# Substitutions in a nanobody against an RloB family protein

The target is an RloB family protein from Bacilli: MGRKPKNKSLKKEIKIYCEGKTEKIYFDLLKQKYRLPHVNVRIKGEKGQSIALVQYVLRSLDKMRLTERNKIDKILVVFDKDDDSWEAIEKAFKLAKANNIGVCFSNECFELWLLGHFEKIQNKKKWSRKLLYAKLTQILKIKSYEDEKANKIIIQRIFTKIDATESNCDNFSDDFKKMNYCDMKNTIKEIFESNVK

The starting nanobody, numbered sequentially rather than by an antibody scheme: QVQLQESGGGLVQAGGSLRLSCVASGRSVSDDIAVWFRQAPGKERKFVAAIFNGDTSYAESVKGRFTISRDNAKNTVHLQMNSLKPEDTAVYYCHSEDLGTGGGYWGKGTQVTVSS

In silico complex, binder last:
């Protein structure tokens, strides 16, 4: 009777909750790049409602059977400063931390990370949403980034340059209240790179 | 190394049609994002259309008139241009974007001239 290798254990699910289509498309591309089928990305919540997004996740967990909850490894919520108050943001961070929910935060918005696919981000220049949208419009050679930010092919064109972020995104602010701040580099290391193995 | 060769440009009257082709050599580009750009005289190069895995995207100014397609067996991307207008006059460039490495490759361009 021959011996066979043991079956691999099933990997526990990683749940990612985003506020917008741009982030969902981008995280789905990361999932594909790193071959992580157990990463599930969902759009939930609305801009300017970071605390409500965290509260939704907690209510969702409270409704789960223990067997379902035990299949979850990590939960990540993704939101921006953009249109939210600092009071709401700080409460969202505190609530997430108290419940072992990871946060991927961008100040002012996610497009700071996207710009890092094309050029080095210098901390002395503060990249507002308006400036980021204008710059991406120019780089991508399109009419308006704002009109195309949910277009999958446009986001894929940005994603082809992801290797440039290694050097382009190594000088963000250490203070989430000061532009330019973005958790994406750490998020990729912790969620995607560390789970390939 | 990828080399791209465009063909099919020329002079055409308004309302007419042209079909551009972009043949790749050096490797298969079937997994690349294929993009057509154009550059009108005195203007910057601008996005026209893209195709990746059967999904397509078009600049608003060409929607409904231009169709991008791909023949992976021939390592070729096409741009069917119908209902041509003088405003479509430009050098048309093929571009192939490698998803894995981020490398991008440009063709030399083909002139399209639409007369009134």
């Amino acid at each position: 009777m021959g011996r066979k290798p043991k079956n691999k254990s099933l990997k526990k699910e990683i749940k990612i909750y985003c506020e917008g289509k741009t982030e969902k498309i981008y995280f789905d591309l990361l999932k594909q790049k790193y071959r992580l089928p157990h990463v599930n990305v969902r759009i939930k919540g609305e801009k300017g409602q970071s605390i409500a997004l965290v509260q939704y996740v907690l209510r969702s967990l409270d409704k789960m059977r223990l067997t379902e909850r035990n299949k979850i490894d990590k939960i990540l919520v993704v939101f921006d400063k953009d249109d939210d108050s600092w009071e709401a943001i700080e409460k969202a961070f505190k609530l997430a931390k108290a419940n072992n929910i990871g946060v991927c935060f961008s100040n002012e918005c996610f497009e700071l990370w996207l710009l890092g696919h094309f050029e080095k981000i210098q901390n002395k220049k503060k990249w507002s949403r308006k400036l980021l949208y204008a710059k991406l419009t120019q780089i991508l050679k399109i009419k308006s980034y704002e009109d195309e930010k949910a277009n999958k092919i446009i986001i894929q064109r940005i994603f082809t340059k992801i290797d440039a972020t290694e050097s382009n995104c190594d000088n963000f602010s250490d203070d989430f209240k000061k532009m330019n701040y973005c958790d994406m580099k750490n998020t990729i290391k912790e969620i995607f790179e560390s789970n390939v193995k | 190394q990828v080399q791209l060769q465009e063909s099919g440009g020329g002079l055409v009257q308004a309302g007419g049609s042209l079909r551009l082709s972009c043949v790749a050599s050096g490797r298969s580009v079937s997994d690349d994002i294929a993009v057509w750009f154009r550059q009108a005289p005195g203007k910057e190069r601008k996005f026209v259309a893209a195709i990746f895995n059967g999904d397509t995207s078009y600049a608003e100014s060409v929607k409904g008139r231009f169709t991008i397609s791909r023949d992976n067996a021939k390592n070729t991307v096409h741009l069917q241009m119908n209902s041509l207008k003088p405003e479509d006059t430009a050098v048309y460039y093929c571009h192939s974007e490698d998803l894995g490495t981020g490398g991008g490759y440009w063709g030399k361009g083909t002139q399209v001239t639409v007369s009134s």

All structures and outcomes here come from computational predictions assessed at the binding interface, not from measurements.

1. What happens when Leu99, in the nanobody's CDR3 loop, changes to Phe? The candidate is a far better predicted binder and becomes the working design. Leucine rests against the target's Thr160, while phenylalanine keeps that contact and also reaches Gln156 and Phe159 on the same helix. The broad aromatic ring probably covers a patch of surface that leucine leaves partly open.

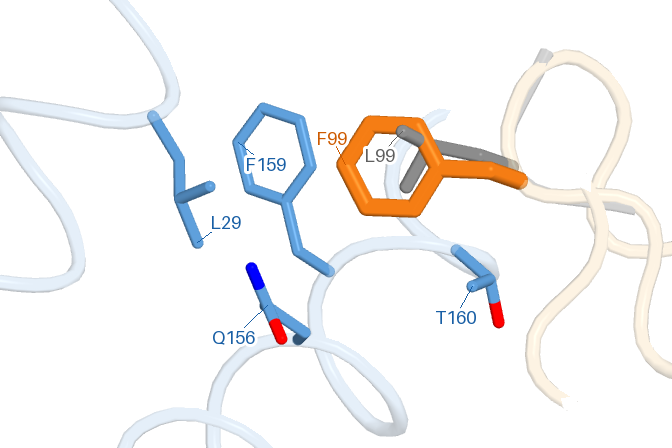
Leu99 to Phe, with the old side chain in gray, the new one in orange, and target residues Leu29, Gln156, Phe159 and Thr160 in blue. Dashes in these pictures mark polar contacts in a single prediction; the text goes by what most predictions agree on, which may be fewer bonds.

2. How does the design fare with Ile33 to Lys in CDR1 and Gly102 to Asp in CDR3? It becomes a far poorer predicted binder, and neither substitution is kept. In the working design, Ile33 lies against the target's Gln156, Arg157 and Thr160, while the backbone of Gly102 hydrogen-bonds to Thr160 and Lys161. The candidate cannot be placed reliably on the target, so its contacts are unknown. Lysine may be repelled by Arg157, or aspartate may distort the loop, but their effects cannot be separated.

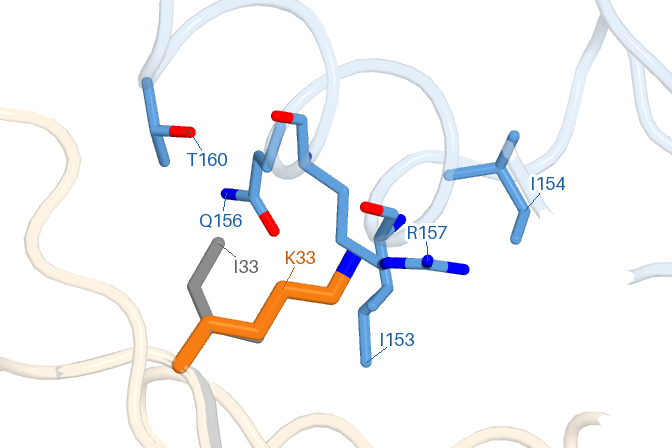
Ile33 to Lys, overlaid on the working design's pose near target residues Ile153, Gln156, Arg157 and Thr160.

3. What does Thr101 to Trp do in CDR3? Predicted binding is far poorer, so threonine stays. Thr101 only grazes the target's Thr160, whereas tryptophan settles against Asp163 and Ala164. Contacts shift along the loop: the nanobody's Glu97, Asp98 and Gly100 gain interactions, but Phe99 leaves target Gln156 and Gly102 loses its backbone hydrogen bond to target Thr160. Accommodating the bulky ring seems to cost more than the new contacts return.

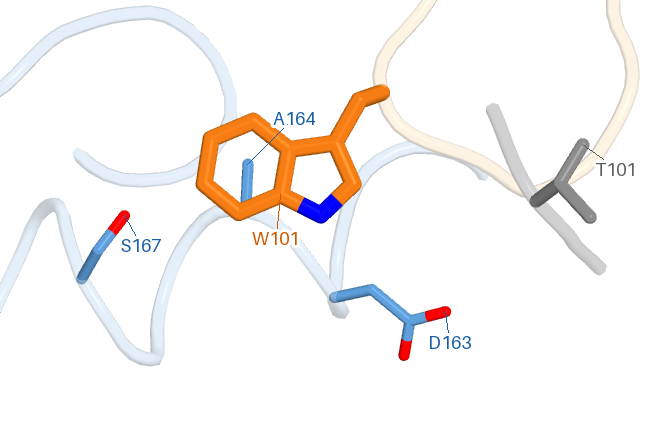
Thr101 to Trp near target residues Asp163, Ala164 and Ser167, with the earlier binder overlaid on the new pose.

4. Suppose Ile33 changes to Met while Phe52, in CDR2, changes to Thr: what follows? This pair gives a much poorer predicted binder and is set aside. The original side chains both lean on the target's Gln156, and with them replaced, no dependable arrangement of the complex emerges. A flexible methionine and a small polar threonine may offer the helix a less definite surface, though either could be mainly responsible.

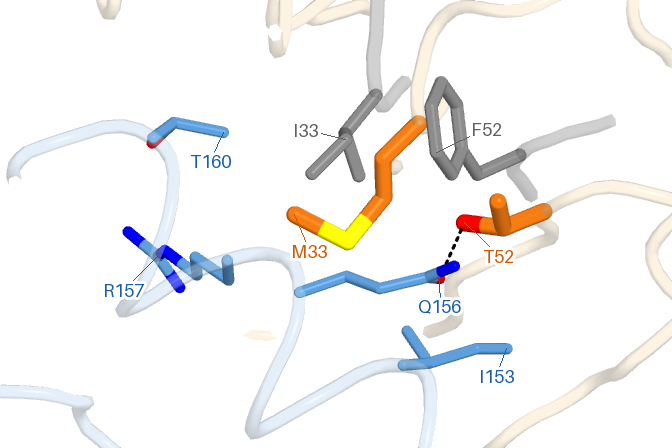
Ile33 to Met and Phe52 to Thr, with target residues Ile153, Gln156, Arg157 and Thr160.

5. What comes of Gly102 to Asn together with Gly104 to Tyr, both in CDR3? The result is a poorer predicted binder, and the working design is unchanged. Tyrosine lies against the target's Lys161, which Gly104 hardly reaches. Asn102, however, lacks glycine's backbone hydrogen bonds to target Thr160 and Lys161, and the nanobody's Phe99 slips off Gln156. Those losses plausibly outweigh the added packing, although the pair does not reveal what tyrosine would do alone.

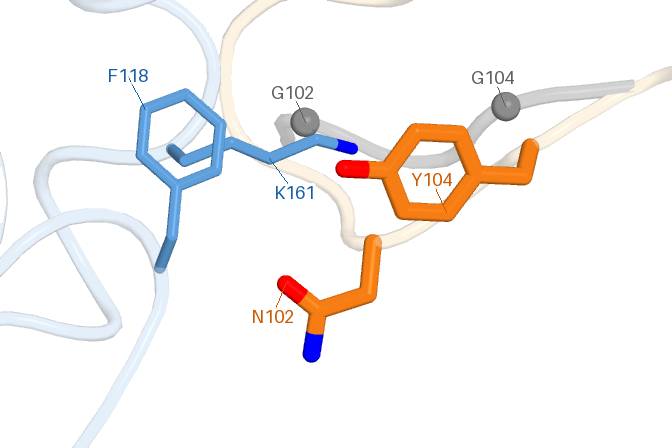
Gly102 to Asn and Gly104 to Tyr near target residues Phe118 and Lys161, with the earlier binder overlaid on the new pose.

6. How does Phe52 to Leu compare with the working design? It is a poorer predicted binder, so phenylalanine remains. The ring sits against the target's Gln156, while leucine makes only glancing contact with Gln156 and Ile153. Since both side chains are hydrophobic, the difference probably lies in the ring's reach and flat face.

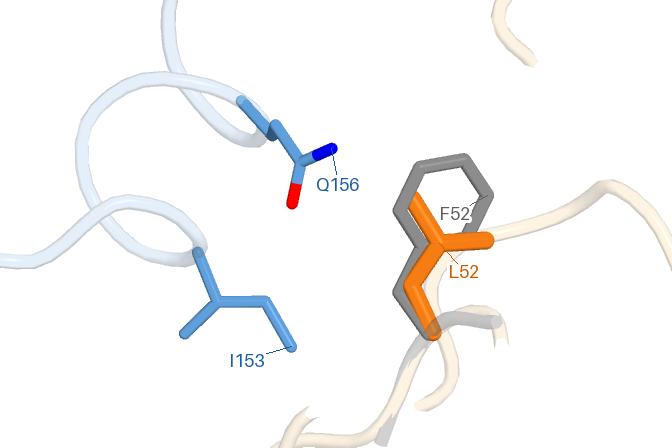
Phe52 to Leu, beside target residues Ile153 and Gln156.

7. What is the effect of Ile51 to Val with Ser57 to Asn, both in CDR2? Together they make a far poorer predicted binder and are dropped. Position 51 just brushes the target's Ile153 with either side chain. Ser57 hydrogen-bonds to target Asn151, and the longer asparagine loses that bond while pressing against Asn151, Ile153 and Ile154. The nanobody's Ile33, Ala50 and Phe52 also close in on Ile153 as Asp55 leaves it. This suggests a shifted fit in which extra packing fails to replace a well-placed hydroxyl, but neither substitution is tested alone.

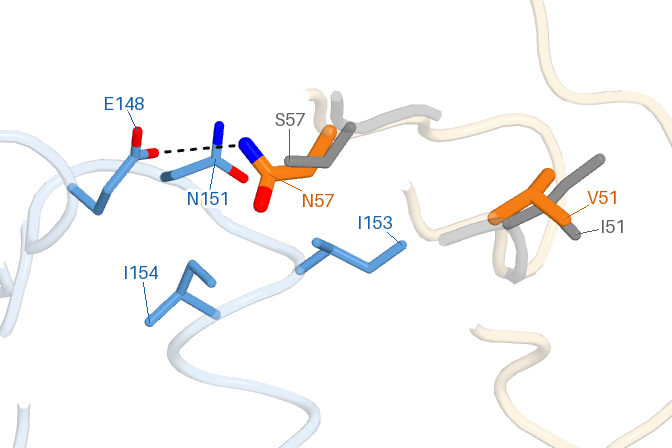
Ser57 to Asn and Ile51 to Val, with target residues Glu148, Asn151, Ile153 and Ile154.

8. Where does Thr101 to Met leave the design? It is a poorer predicted binder, and threonine is retained. Methionine exchanges a faint contact with the target's Thr160 for packing against Ala164, and the nanobody's Glu97 gains packing against target Arg157. These contacts do not explain the decline. With the tryptophan result, it hints that a large side chain reaching toward Ala164 suits this loop poorly.

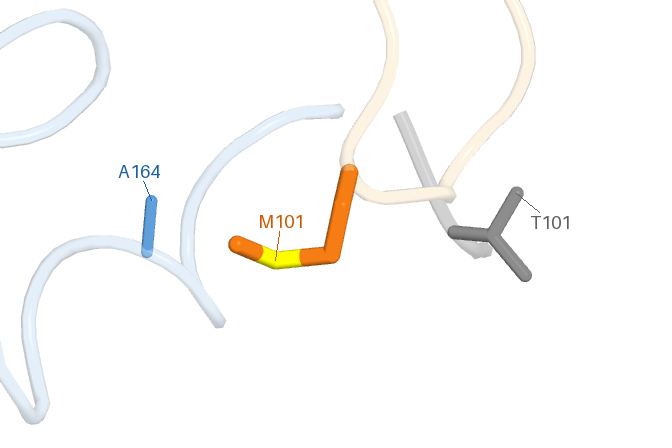
Thr101 to Met near target residue Ala164, with the earlier binder overlaid on the new pose.

9. What if Ile33 changes to Val? A poorer predicted binder results, so isoleucine stays. Valine keeps the branched shape but is one carbon smaller, and it merely skims the target's Ile153, Gln156, Arg157 and Thr160. In CDR3, Phe99 also loses its packing on target Gln156, and Gly102 its backbone hydrogen bond to target Thr160. Isoleucine's extra carbon may therefore help seat the helix against the neighboring loop as well.

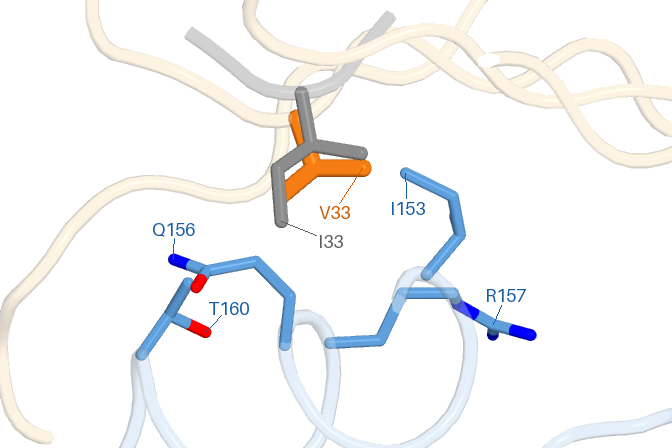
Ile33 to Val, facing target residues Ile153, Gln156, Arg157 and Thr160.

10. How do Ile33 to Phe in CDR1 and Thr56 to Val in CDR2 perform together? Predicted binding is much poorer, and both are discarded. The candidate's position on the target is too uncertain for contacts to be read. In the working design, Thr56 scarcely meets the target's Ile153, whereas Ile33 fits closely against the helix. Crowding by the ring at position 33 is thus a reasonable guess, though a role for valine cannot be excluded.

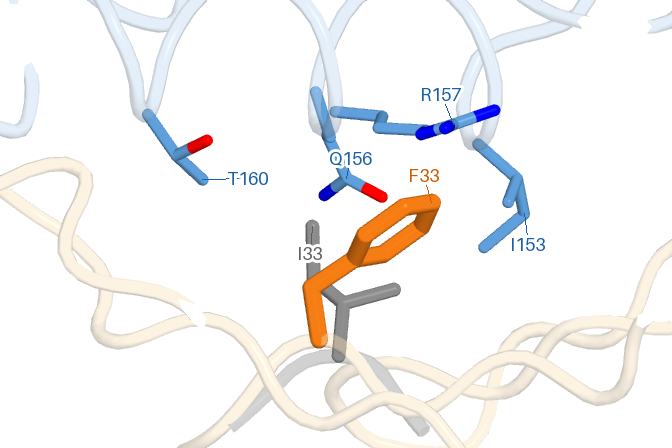
Ile33 to Phe, with target residues Ile153, Gln156, Arg157 and Thr160.

11. What results from Phe99 to Trp combined with Gly102 to Glu? This candidate is a poorer predicted binder and is not carried forward. Tryptophan still covers the target's Phe159 and Thr160 but gives up Gln156. Glu102 keeps the backbone hydrogen bond to target Lys161 and loses the one to Thr160. The nanobody's Asp98 gains a salt bridge and a backbone hydrogen bond with Lys161, apparently too little to compensate. Either substitution could account for the decline.

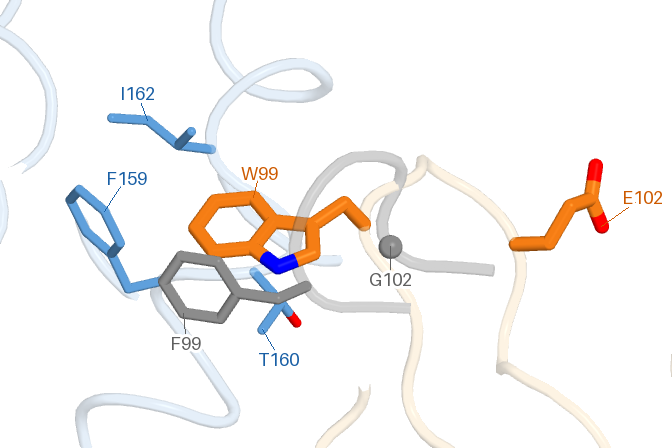
Phe99 to Trp and Gly102 to Glu near target residues Phe159, Thr160 and Ile162, with the earlier binder overlaid on the new pose.

12. How does the design respond to Asp55 to Tyr and Thr56 to Met in CDR2? It turns into a far poorer predicted binder, so the working design stands. Asp55 normally rests on the target's Ile153, with Thr56 at the fringe of that contact. Larger, more hydrophobic residues might seem suited to an isoleucine, yet the prediction yields no trustworthy placement. The loop may lack room for them, but there are no reliable contacts to confirm this.

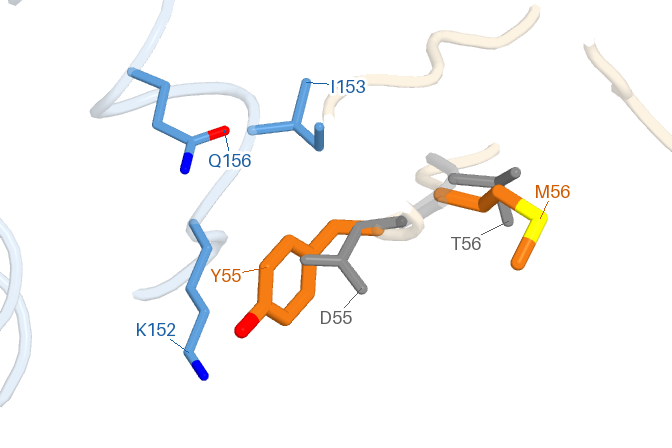
Asp55 to Tyr and Thr56 to Met, with target residues Lys152, Ile153 and Gln156.

13. What does Gly102 to Ser do on its own? It makes a far poorer predicted binder, and glycine is kept. The backbone hydrogen bonds to the target's Thr160 and Lys161 disappear, serine finds no lasting contact, and the nanobody's Phe99 comes away from target Gln156. Glycine can adopt backbone angles and make close approaches that are difficult for other residues, and this loop probably depends on that freedom. The same reading fits the candidates carrying Asp, Asn or Glu here.

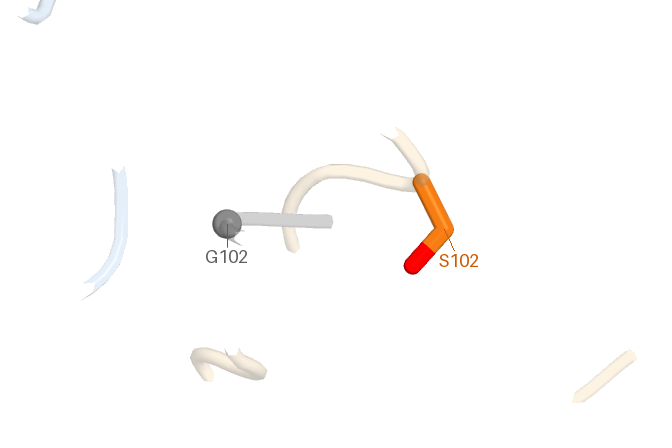
Gly102 to Ser, with the earlier binder overlaid on the new pose.

14. What follows from Gly104 to Glu in CDR3? The candidate is a better predicted binder and takes over as the working design, with Phe99 retained. Where glycine has only a marginal contact with the target's Lys161, glutamate lies along that side chain and forms a salt bridge with it. The likely benefit is a negative charge on an arm long enough to meet the lysine's positive tip.

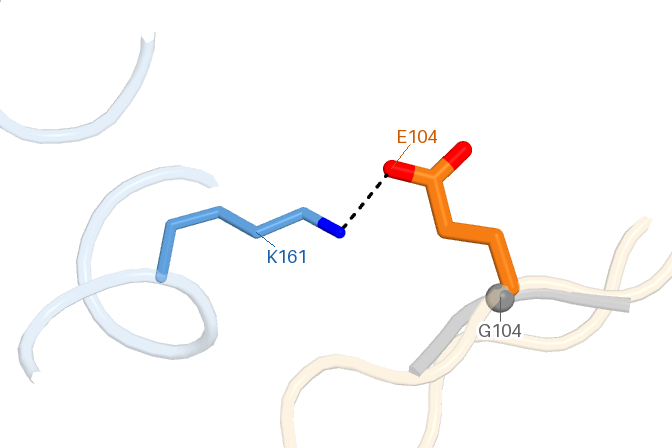
Gly104 to Glu, beside target residue Lys161.

15. What do Ser57 to Thr in CDR2 and Asp98 to Gln in CDR3 do together? They yield a better predicted binder, and both join the working design. Threonine preserves serine's hydrogen bond to the target's Asn151 and its contact with Ile153, and adds packing against Asn151, plausibly through its extra methyl group. Position 98 only brushes target Thr160 before and after. Elsewhere in the nanobody, Ile33 firms up against Thr160 and Gly100 gains a backbone hydrogen bond to it, while Phe99 loses its packing on target Gln156. The gain cannot be assigned to either substitution alone.

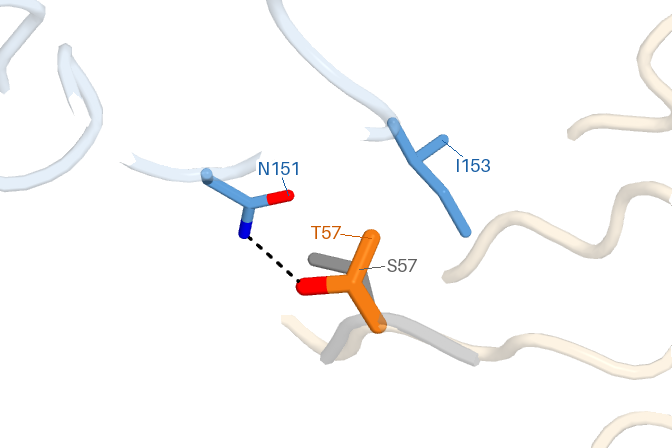
Ser57 to Thr, with target residues Asn151 and Ile153.

The best design overall carries Ser57 to Thr, Asp98 to Gln, Leu99 to Phe and Gly104 to Glu. It is a far better predicted binder than the starting nanobody, and its interface is modelled with confidence.

Its sequence is: QVQLQESGGGLVQAGGSLRLSCVASGRSVSDDIAVWFRQAPGKERKFVAAIFNGDTTYAESVKGRFTISRDNAKNTVHLQMNSLKPEDTAVYYCHSEQFGTGGEYWGKGTQVTVSS

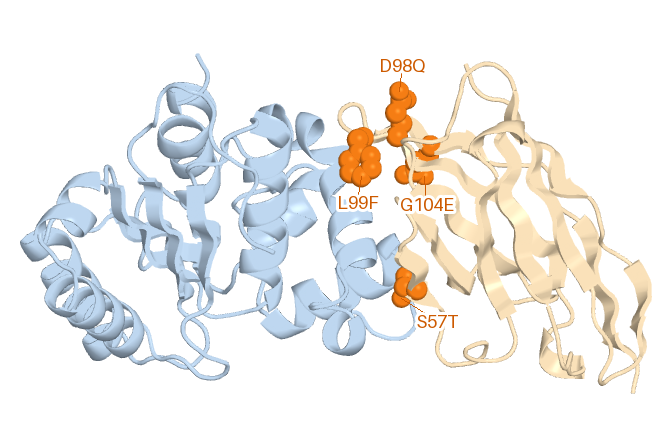
The whole final complex, with the target in pale blue, the nanobody in pale orange and the side chains that differ from the start as orange spheres.

Against this target, the predictions favor a close fit to the helical stretch from Ile153 to Lys161. On the nanobody, that means isoleucine at 33 and phenylalanine at 52 around target Gln156, with phenylalanine at 99 over target Phe159 and Thr160. They favor glutamate at 104 opposite target Lys161, and a small hydroxyl-bearing residue at 57 for target Asn151. Glycine at 102 appears to let the CDR3 backbone hydrogen-bond directly to the helix, alongside Gly100.

Other contacts in the final model come from positions never varied. Glu97 forms a salt bridge with target Arg157, and framework residues Phe37, Arg45 and Phe47 hold the target loop at Lys141 and Ile142.

The predictions disfavor replacing Gly102, placing a large side chain at 101, or shrinking Ile33 or Phe52. Paired substitutions also argue, less directly, against Lys, Met or Phe at 33, Asn at 57, Trp at 99, and bulky residues at 55 and 56. Added packing tends not to improve predicted binding when it displaces the hydrogen bonds made by positions 57 and 102.